Biochemist: The target is a DUF1579 domain-containing protein from Mesorhizobium.

Target sequence: MAMAPAFAENGASASAVERMSTPGHEADELARRVGKWSVVNTIWPTPGAQPIVMTGLVAERTMIGPFMQEVMRPAPGSKIPDFQRIAYLSYDRVEGRWKYVSMDTRFPAGIMPAWSFGGEEDGKISLLFEPLGFVGFGPEVEGRFTASDFVISRDGDNHEVAEQHFLQANGSGKKWLAVRYDYTRQP

Starting minibinder: MTLREQFEAAIDENFENGGSREELLDRLYELVNERAEEAGDSDDFTDADYDAALLEAWHLAMAFEPKR

Predicted complex (target, then binder):
Amino acid sequence: MAMAPAFAENGASASAVERMSTPGHEADELARRVGKWSVVNTIWPTPGAQPIVMTGLVAERTMIGPFMQEVMRPAPGSKIPDFQRIAYLSYDRVEGRWKYVSMDTRFPAGIMPAWSFGGEEDGKISLLFEPLGFVGFGPEVEGRFTASDFVISRDGDNHEVAEQHFLQANGSGKKWLAVRYDYTRQP
Amino acid sequence: MTLREQFEAAIDENFENGGSREELLDRLYELVNERAEEAGDSDDFTDADYDAALLEAWHLAMAFEPKR
Repeated sequence: MAMAPAFAENGASASAVERMSTPGHEADELARRVGKWSVVNTIWPTPGAQPIVMTGLVAERTMIGPFMQEVMRPAPGSKIPDFQRIAYLSYDRVEGRWKYVSMDTRFPAGIMPAWSFGGEEDGKISLLFEPLGFVGFGPEVEGRFTASDFVISRDGDNHEVAEQHFLQANGSGKKWLAVRYDYTRQP
Repeated sequence: MTLREQFEAAIDENFENGGSREELLDRLYELVNERAEEAGDSDDFTDADYDAALLEAWHLAMAFEPKR
């Protein structure tokens, strides 16, 4: 190791740096989710619409240091047109909150960040997306900035649900469940 | 009262009442949606104004530091 400055020998300073730089139990919990998952993606284009259900998707999760990467796409041989949804999730121990980003080739408009206000509660990670423009979700949100949440809920070791509610951008203040992912761990 | 002034008042009130970041965000979004509904189809609060206000509300709530 290169010679540290004299300030680095301060026990409190070194301990603080180690605590903030060292992965905590949140990274260990993410690591439990590593592997391959079968995914069912359900989409409600407008409030009360009949859902569009896509089966035969696979999410592959890996750890990159303290960060969990997920890549979701149709399984090989699927009739579903290919796409990739790439997401990263990690816990920021400096700010005390979860940070998430997703990118989806079906929505080429951008990189979609979301943050939580705190840690995991009751088996849920509750994220709030930075408002951004969406298409394909009816005239009330088409091309307008829409607020949304993204709540990831564990259901034992082999099942997980992630749900996204959109806020209608017409000033009504109403939310609807717009997107749901049902994950089942592959053997 | 301007929406900015309403945001500022809501932030101050939330802090004084020991409110959370989530409670603040909910309140700020409520203010944005109330303004949009009041404006209806008029030019008093355009789609661009709504987009900007929604984004600002998110950033303000994320930066909010609750009372300890």

Structural biologist: The structures and binding effects here are all computed, not measured, and may be mistaken.

Biochemist: Take E37K, in the binder's second helix. The glutamate only grazes the target's G171. What happens when its charge is reversed?

Structural biologist: The modelled interaction gets stronger, and this variant becomes the parent for further swaps. The lysine also just brushes G171, so the contacts don't explain the gain.

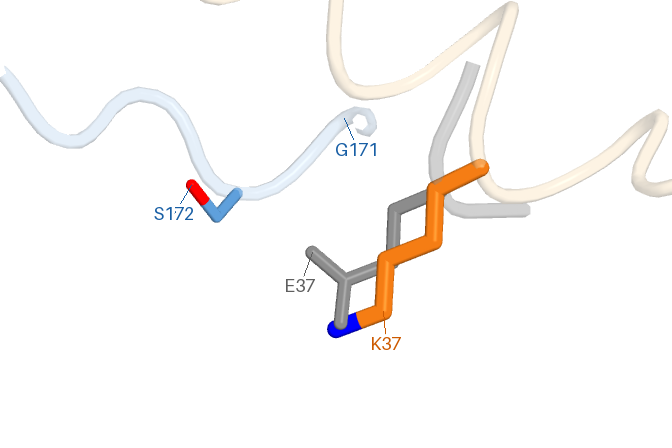
E37K near the target's G171 and S172, with the old side chain in gray, the new one in orange and target residues in blue. Dashes in these pictures mark polar contacts in a single prediction; the text goes by what most predictions agree on, which may be fewer bonds.

Biochemist: What about Y50F, in the third helix? The tyrosine rests against the target's loop residue A169.

Structural biologist: That weakens the modelled interaction, so Y50 stays. Phenylalanine still reaches A169, and the binder's D51 even gains a salt bridge to the target's R144. The missing hydroxyl may suit this partly polar spot, but the contacts give no clear reason.

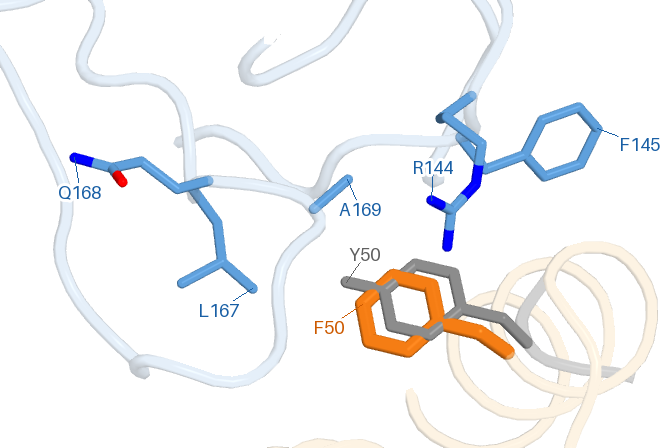
Y50F with the target's R144, F145 and A169.

Biochemist: And Y50R+L55A? In the parent, Y50 meets the target's A169 and L55 lies against its E130.

Structural biologist: The modelled interaction is weaker, and the binder has no reliable placement on the target. Trading a ring for a flexible cation could cost packing, as could shortening the leucine, but the effects can't be separated.

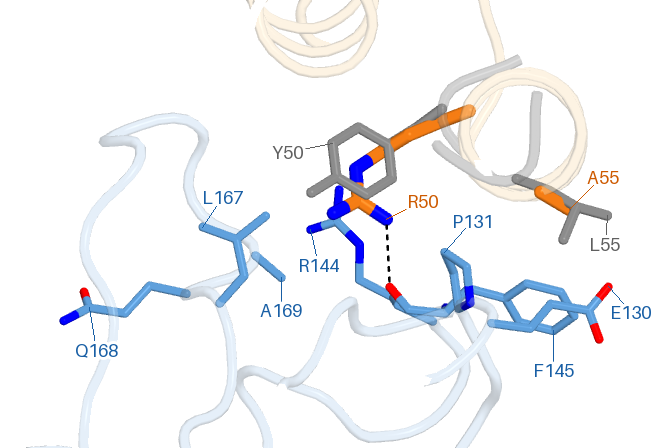
Y50R+L55A with the target's E130, R144 and A169.

Biochemist: The binder's L54 sits against P131, F145 and T146 of the target. How does L54E fare?

Structural biologist: It gives a weaker modelled interaction, with no dependable pose. The leucine covers a largely nonpolar patch, where a carboxylate would probably give up water without finding a partner.

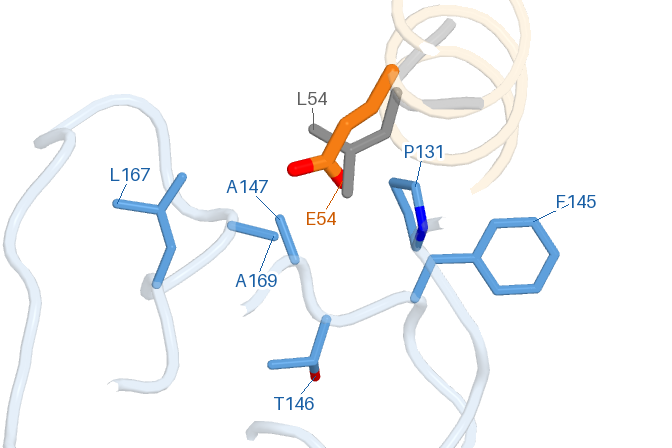
L54E with the target's P131, F145 and T146.

Biochemist: Consider Y29D+L55I. Y29, in the second helix, touches the target's strand residues A147 and L167, while L55 touches its E130.

Structural biologist: Here the modelled interaction gets much weaker, and the binder's position is uncertain. Aspartate puts a charge beside nonpolar side chains, and isoleucine branches close to the backbone, which suits a helix less well. Either could contribute.

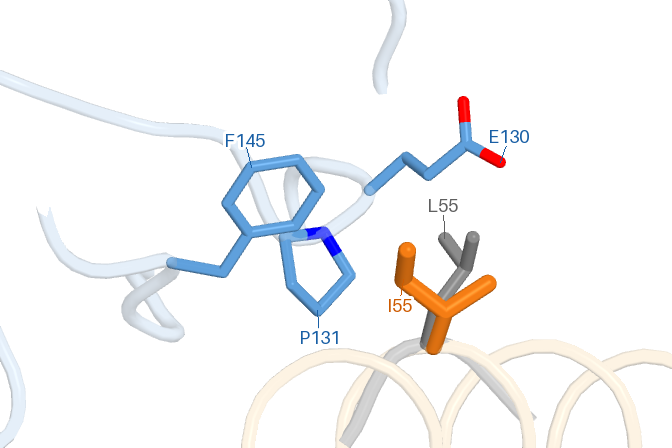
The L55I swap with the target's E130, P131 and F145.

Biochemist: What does K37L do? The parent's lysine makes only glancing contact with the target's G171.

Structural biologist: The modelled interaction is essentially unchanged, and the parent keeps K37. Leucine skims G171 too. Since a neutral residue does about as well, the earlier gain may owe more to removing glutamate than to adding a positive charge.

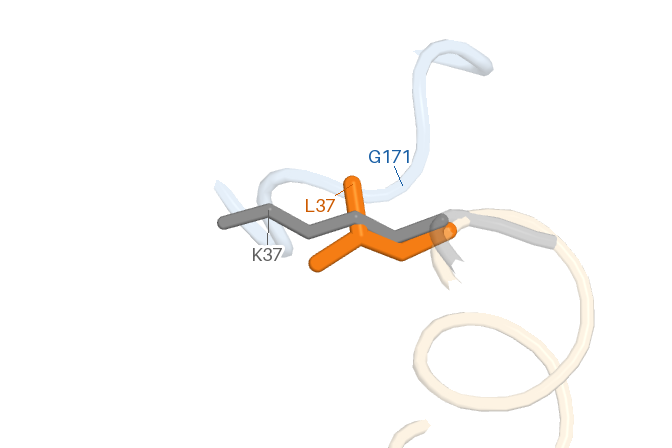
K37L beside the target's G171.

Biochemist: One helical turn away, the binder's N33 leans on that same G171. What comes of N33Q?

Structural biologist: A much stronger modelled interaction, making this the new parent. Glutamine keeps the G171 contact, adds packing with the target's L167, and hydrogen bonds to the backbone of its Q168 and G171. The extra methylene probably brings the amide within reach of the loop. Even a glycine offers backbone groups to a side chain of suitable length.

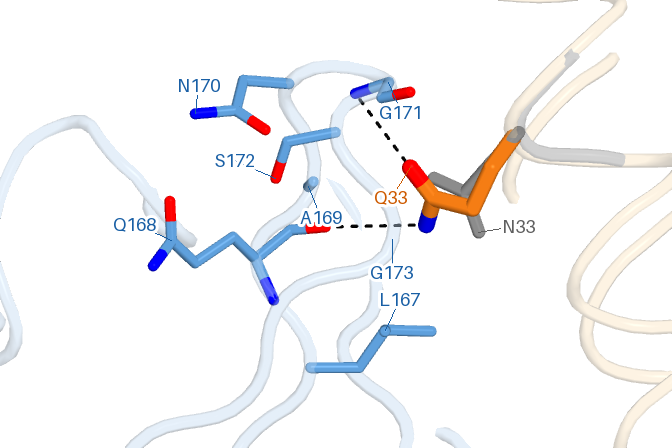
N33Q with the target's stretch from L167 to G173.

Biochemist: Now L54A. In this parent the leucine contacts the target's P131, F145, T146 and A147.

Structural biologist: The modelled interaction weakens sharply, and no trustworthy pose emerges. Alanine is nonpolar and favors helices, so the likely trouble is size: a methyl group can't cover the patch that leucine does.

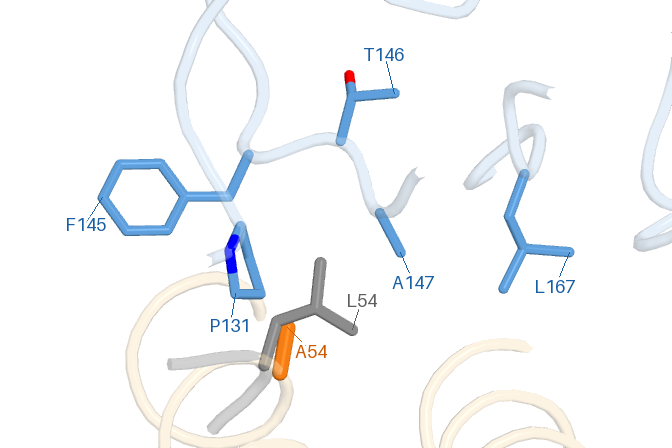
L54A with the target's P131, F145, T146 and A147.

Biochemist: How about Y29F+W58Y? Y29 meets the target's A147 and L167. W58, in the third helix, lies against its W115, F129, E130 and P131, and hydrogen bonds to the backbone of L128 and F129.

Structural biologist: Both positions stay aromatic, yet the modelled interaction is far weaker and the binder can't be placed with confidence. Losing a hydroxyl at 29 or reshaping the ring at 58 might matter, but this variant can't say which.

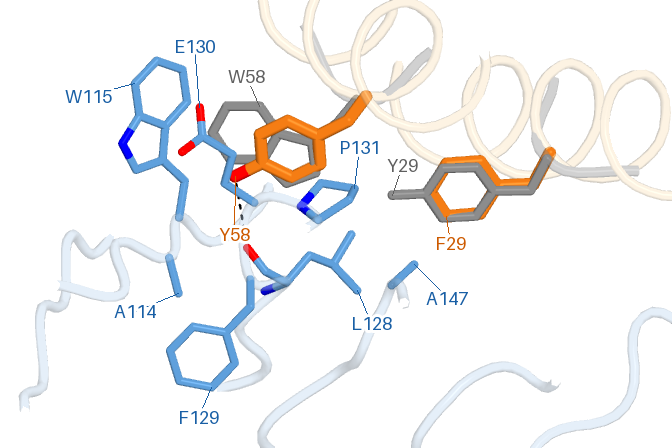
Y29F+W58Y with the target's W115, L128, F129, P131 and A147.

Biochemist: Take F45W+Y50H. F45 is in a binder loop and has no lasting contact with the target, whereas Y50 touches the target's R144 and A169.

Structural biologist: This pair greatly weakens the modelled interaction and leaves the pose unresolved. Histidine offers a smaller, more polar ring, and tryptophan at 45 might disturb the binder's own packing. Neither explanation is tested alone.

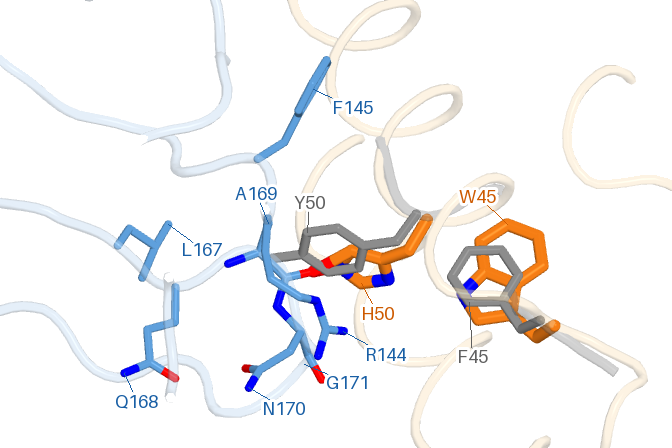
F45W+Y50H with the target's R144, F145 and A169.

Biochemist: And D47A+W58M? The binder's D47 forms a salt bridge with the target's R144, and W58 has its packing and backbone hydrogen bonds around the target's F129.

Structural biologist: The modelled interaction becomes much weaker, without a credible pose. Alanine can't make the salt bridge, and methionine has neither a flat ring nor a side-chain hydrogen bond donor. Both losses plausibly hurt.

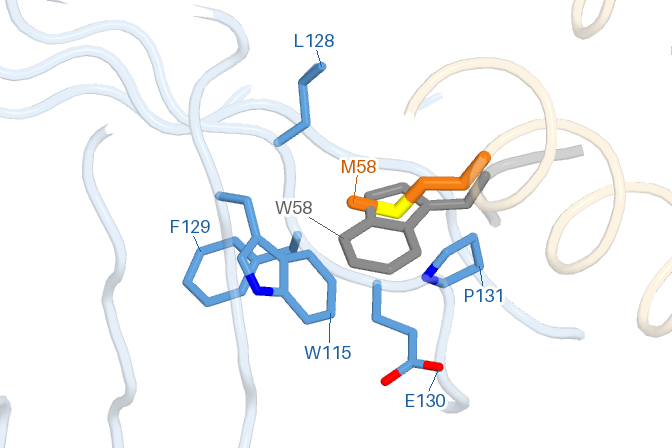
The W58M swap with the target's W115, L128, F129, E130 and P131.

Biochemist: What about L54M+W58Y? L54 covers the target's P131 and F145 through A147, with W58 beside it on W115 and F129 through P131.

Structural biologist: The modelled interaction holds about level, so the parent stands. M54 touches only P131, while Y58 packs along the target's L128 through P131 and hydrogen bonds to the backbone of W115 and L128. The binder's H59 gains packing with the target's E130, and Q33 loses its bond to the target's Q168.

Tyrosine seems able to stand in as a ring bearing a donor, at least alongside M54. That casts some suspicion on Y29F in the earlier pair, without settling it.

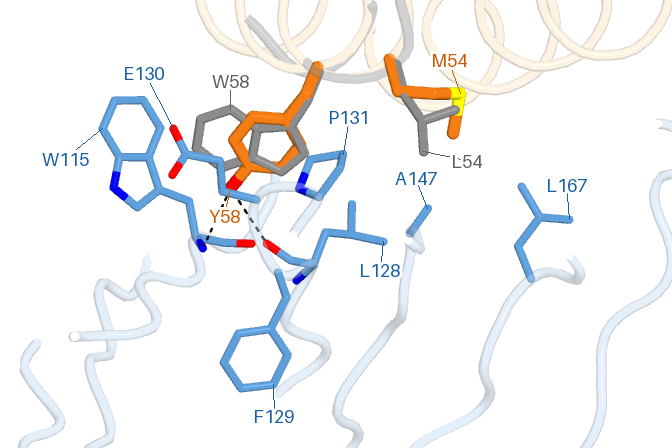
L54M+W58Y with the target's W115, L128, F129, E130 and P131.

Biochemist: Consider E22L+M62K. E22, in the second helix, touches the target's F117. M62, in the third, contacts its W115, F117 and L128, and hydrogen bonds through its own backbone to R97.

Structural biologist: The modelled interaction gets far stronger, and both swaps pass into the parent. L22 lightly touches the target's F117, G118 and L128. K62 retains W115 and F117 but loses the L128 contact and the R97 bond. The binder's W58 and A61 now meet F117 as well, and Q33 gains a hydrogen bond to the backbone of the target's G173.

Removing a carboxylate beside F117 may help, and lysine's long stem can lie along aromatic rings. The credit belongs to the pair, though.

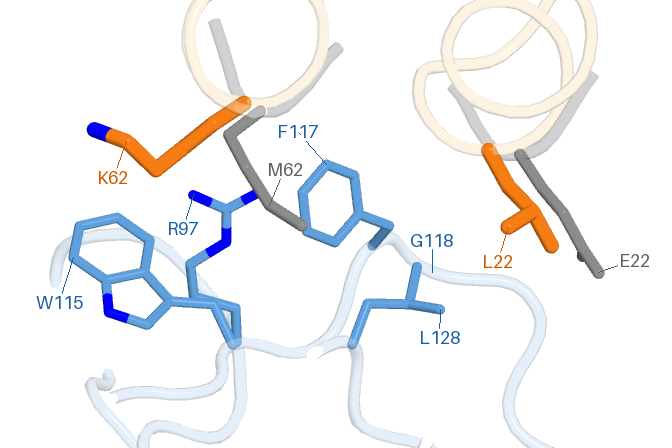
E22L+M62K with the target's R97, W115, F117, G118 and L128.

Biochemist: How does L25Y+Y29S fare? In the second helix, L25 rests on the target's F117 and L128, and Y29 on its A147.

Structural biologist: It makes the modelled interaction weaker. Y25 keeps the leucine's partners, but S29 has no consistent target contact, and the binder's Q33 loses its bonds to the target's G171 and G173. Perhaps the smaller residue at 29 or the larger one at 25 shifts how the helix sits.

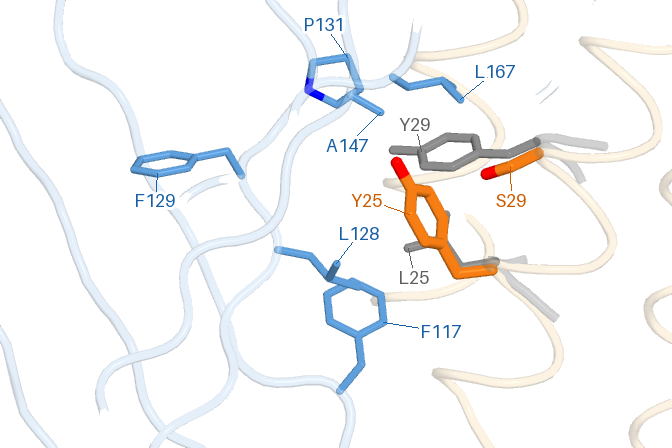
L25Y+Y29S with the target's F117, L128, A147 and L167.

Biochemist: And D47Y by itself? The aspartate lies against the target's R144 and pairs with its charge.

Structural biologist: The modelled interaction gets substantially weaker. Tyrosine still contacts R144, but the salt bridge is gone. With no other swap involved, this suggests that charge pairing matters here and that a ring against the arginine is a poor substitute.

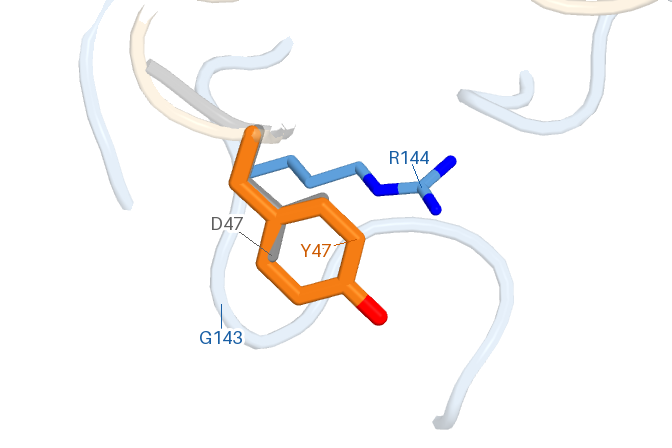
D47Y with the target's G143 and R144.

Biochemist: What happens with D51W+A61W, both in the third helix? D51 touches the target's R144 and F145 and hydrogen bonds to the F145 backbone. A61 meets the target's F117.

Structural biologist: The result is a far weaker modelled interaction and no convincing placement. Tryptophan can't reproduce aspartate's hydrogen bonding, and either bulky ring could crowd a close fit.

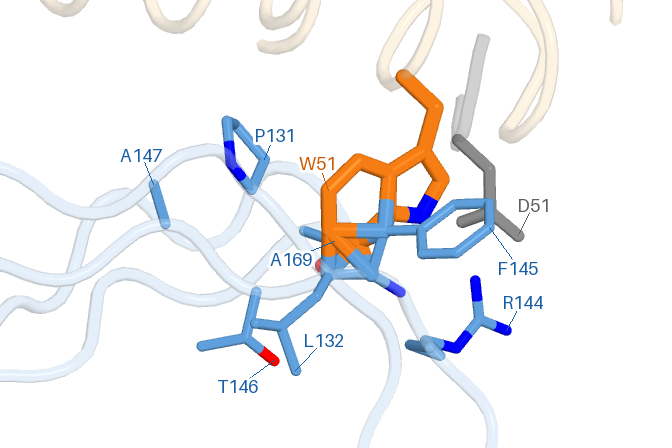
The D51W swap with the target's R144, F145 and T146.

Biochemist: Take R21H+L54K. The binder's R21 lies on the target's F117, near the like charge of its R97. L54 covers the target's P131, F145, T146 and A147.

Structural biologist: The modelled interaction weakens greatly, and the pose is uncertain. Histidine might ease the repulsion but could lose the F117 packing. Lysine puts a charge on the nonpolar patch, so it is a reasonable suspect given L54E, though it isn't isolated here.

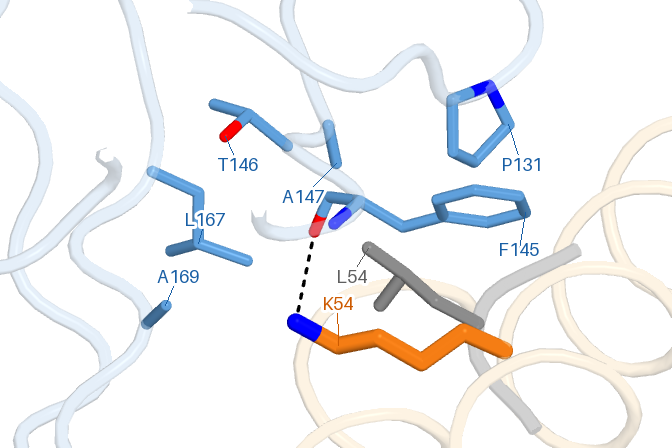
The L54K swap with the target's P131, F145, T146 and A147.

Biochemist: Which design comes out best overall?

Structural biologist: The one carrying E22L+N33Q+E37K+M62K. Its modelled interaction is much stronger than the starting design's, and its interface is predicted with confidence.

Final sequence: MTLREQFEAAIDENFENGGSRLELLDRLYELVQERAKEAGDSDDFTDADYDAALLEAWHLAKAFEPKR

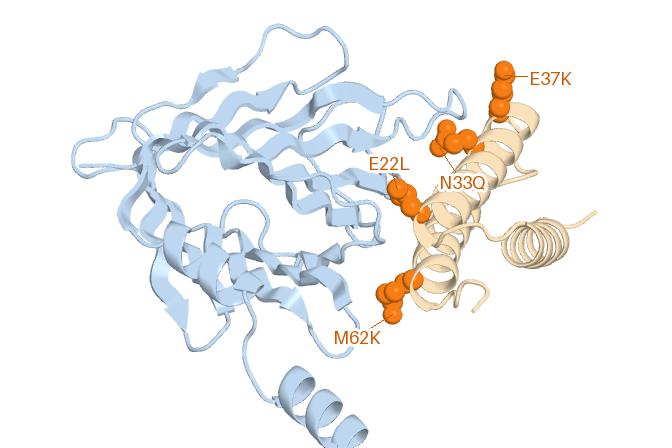
The final complex, with the target in pale blue, the binder in pale orange and side chains that differ from the start as orange spheres.

Biochemist: So what does this target want from a binder?

Structural biologist: The predictions favor nonpolar packing supported by well-placed polar groups. Binder position 54 suits a sizeable nonpolar residue such as leucine over the target's P131 and F145 through A147. Position 58 suits a ring that can hydrogen bond to the backbone around the target's L128, meaning tryptophan, or tyrosine in company with M54. The binder's L25, A61 and K62 gather around the target's F117, with L22 and K62 favored as a pair.

Among the polar contacts, the predictions favor glutamine at 33 to reach the backbone of the target's loop from Q168 to G173, and aspartate at 47 to pair with its R144. Tyrosine is preferred at 50. Y29, D51 and L55 seem worth keeping, though they change only in paired swaps.

They argue against alanine or a charge at 54, glutamate at 37, losing the salt bridge at 47, and tryptophans at 51 and 61 together.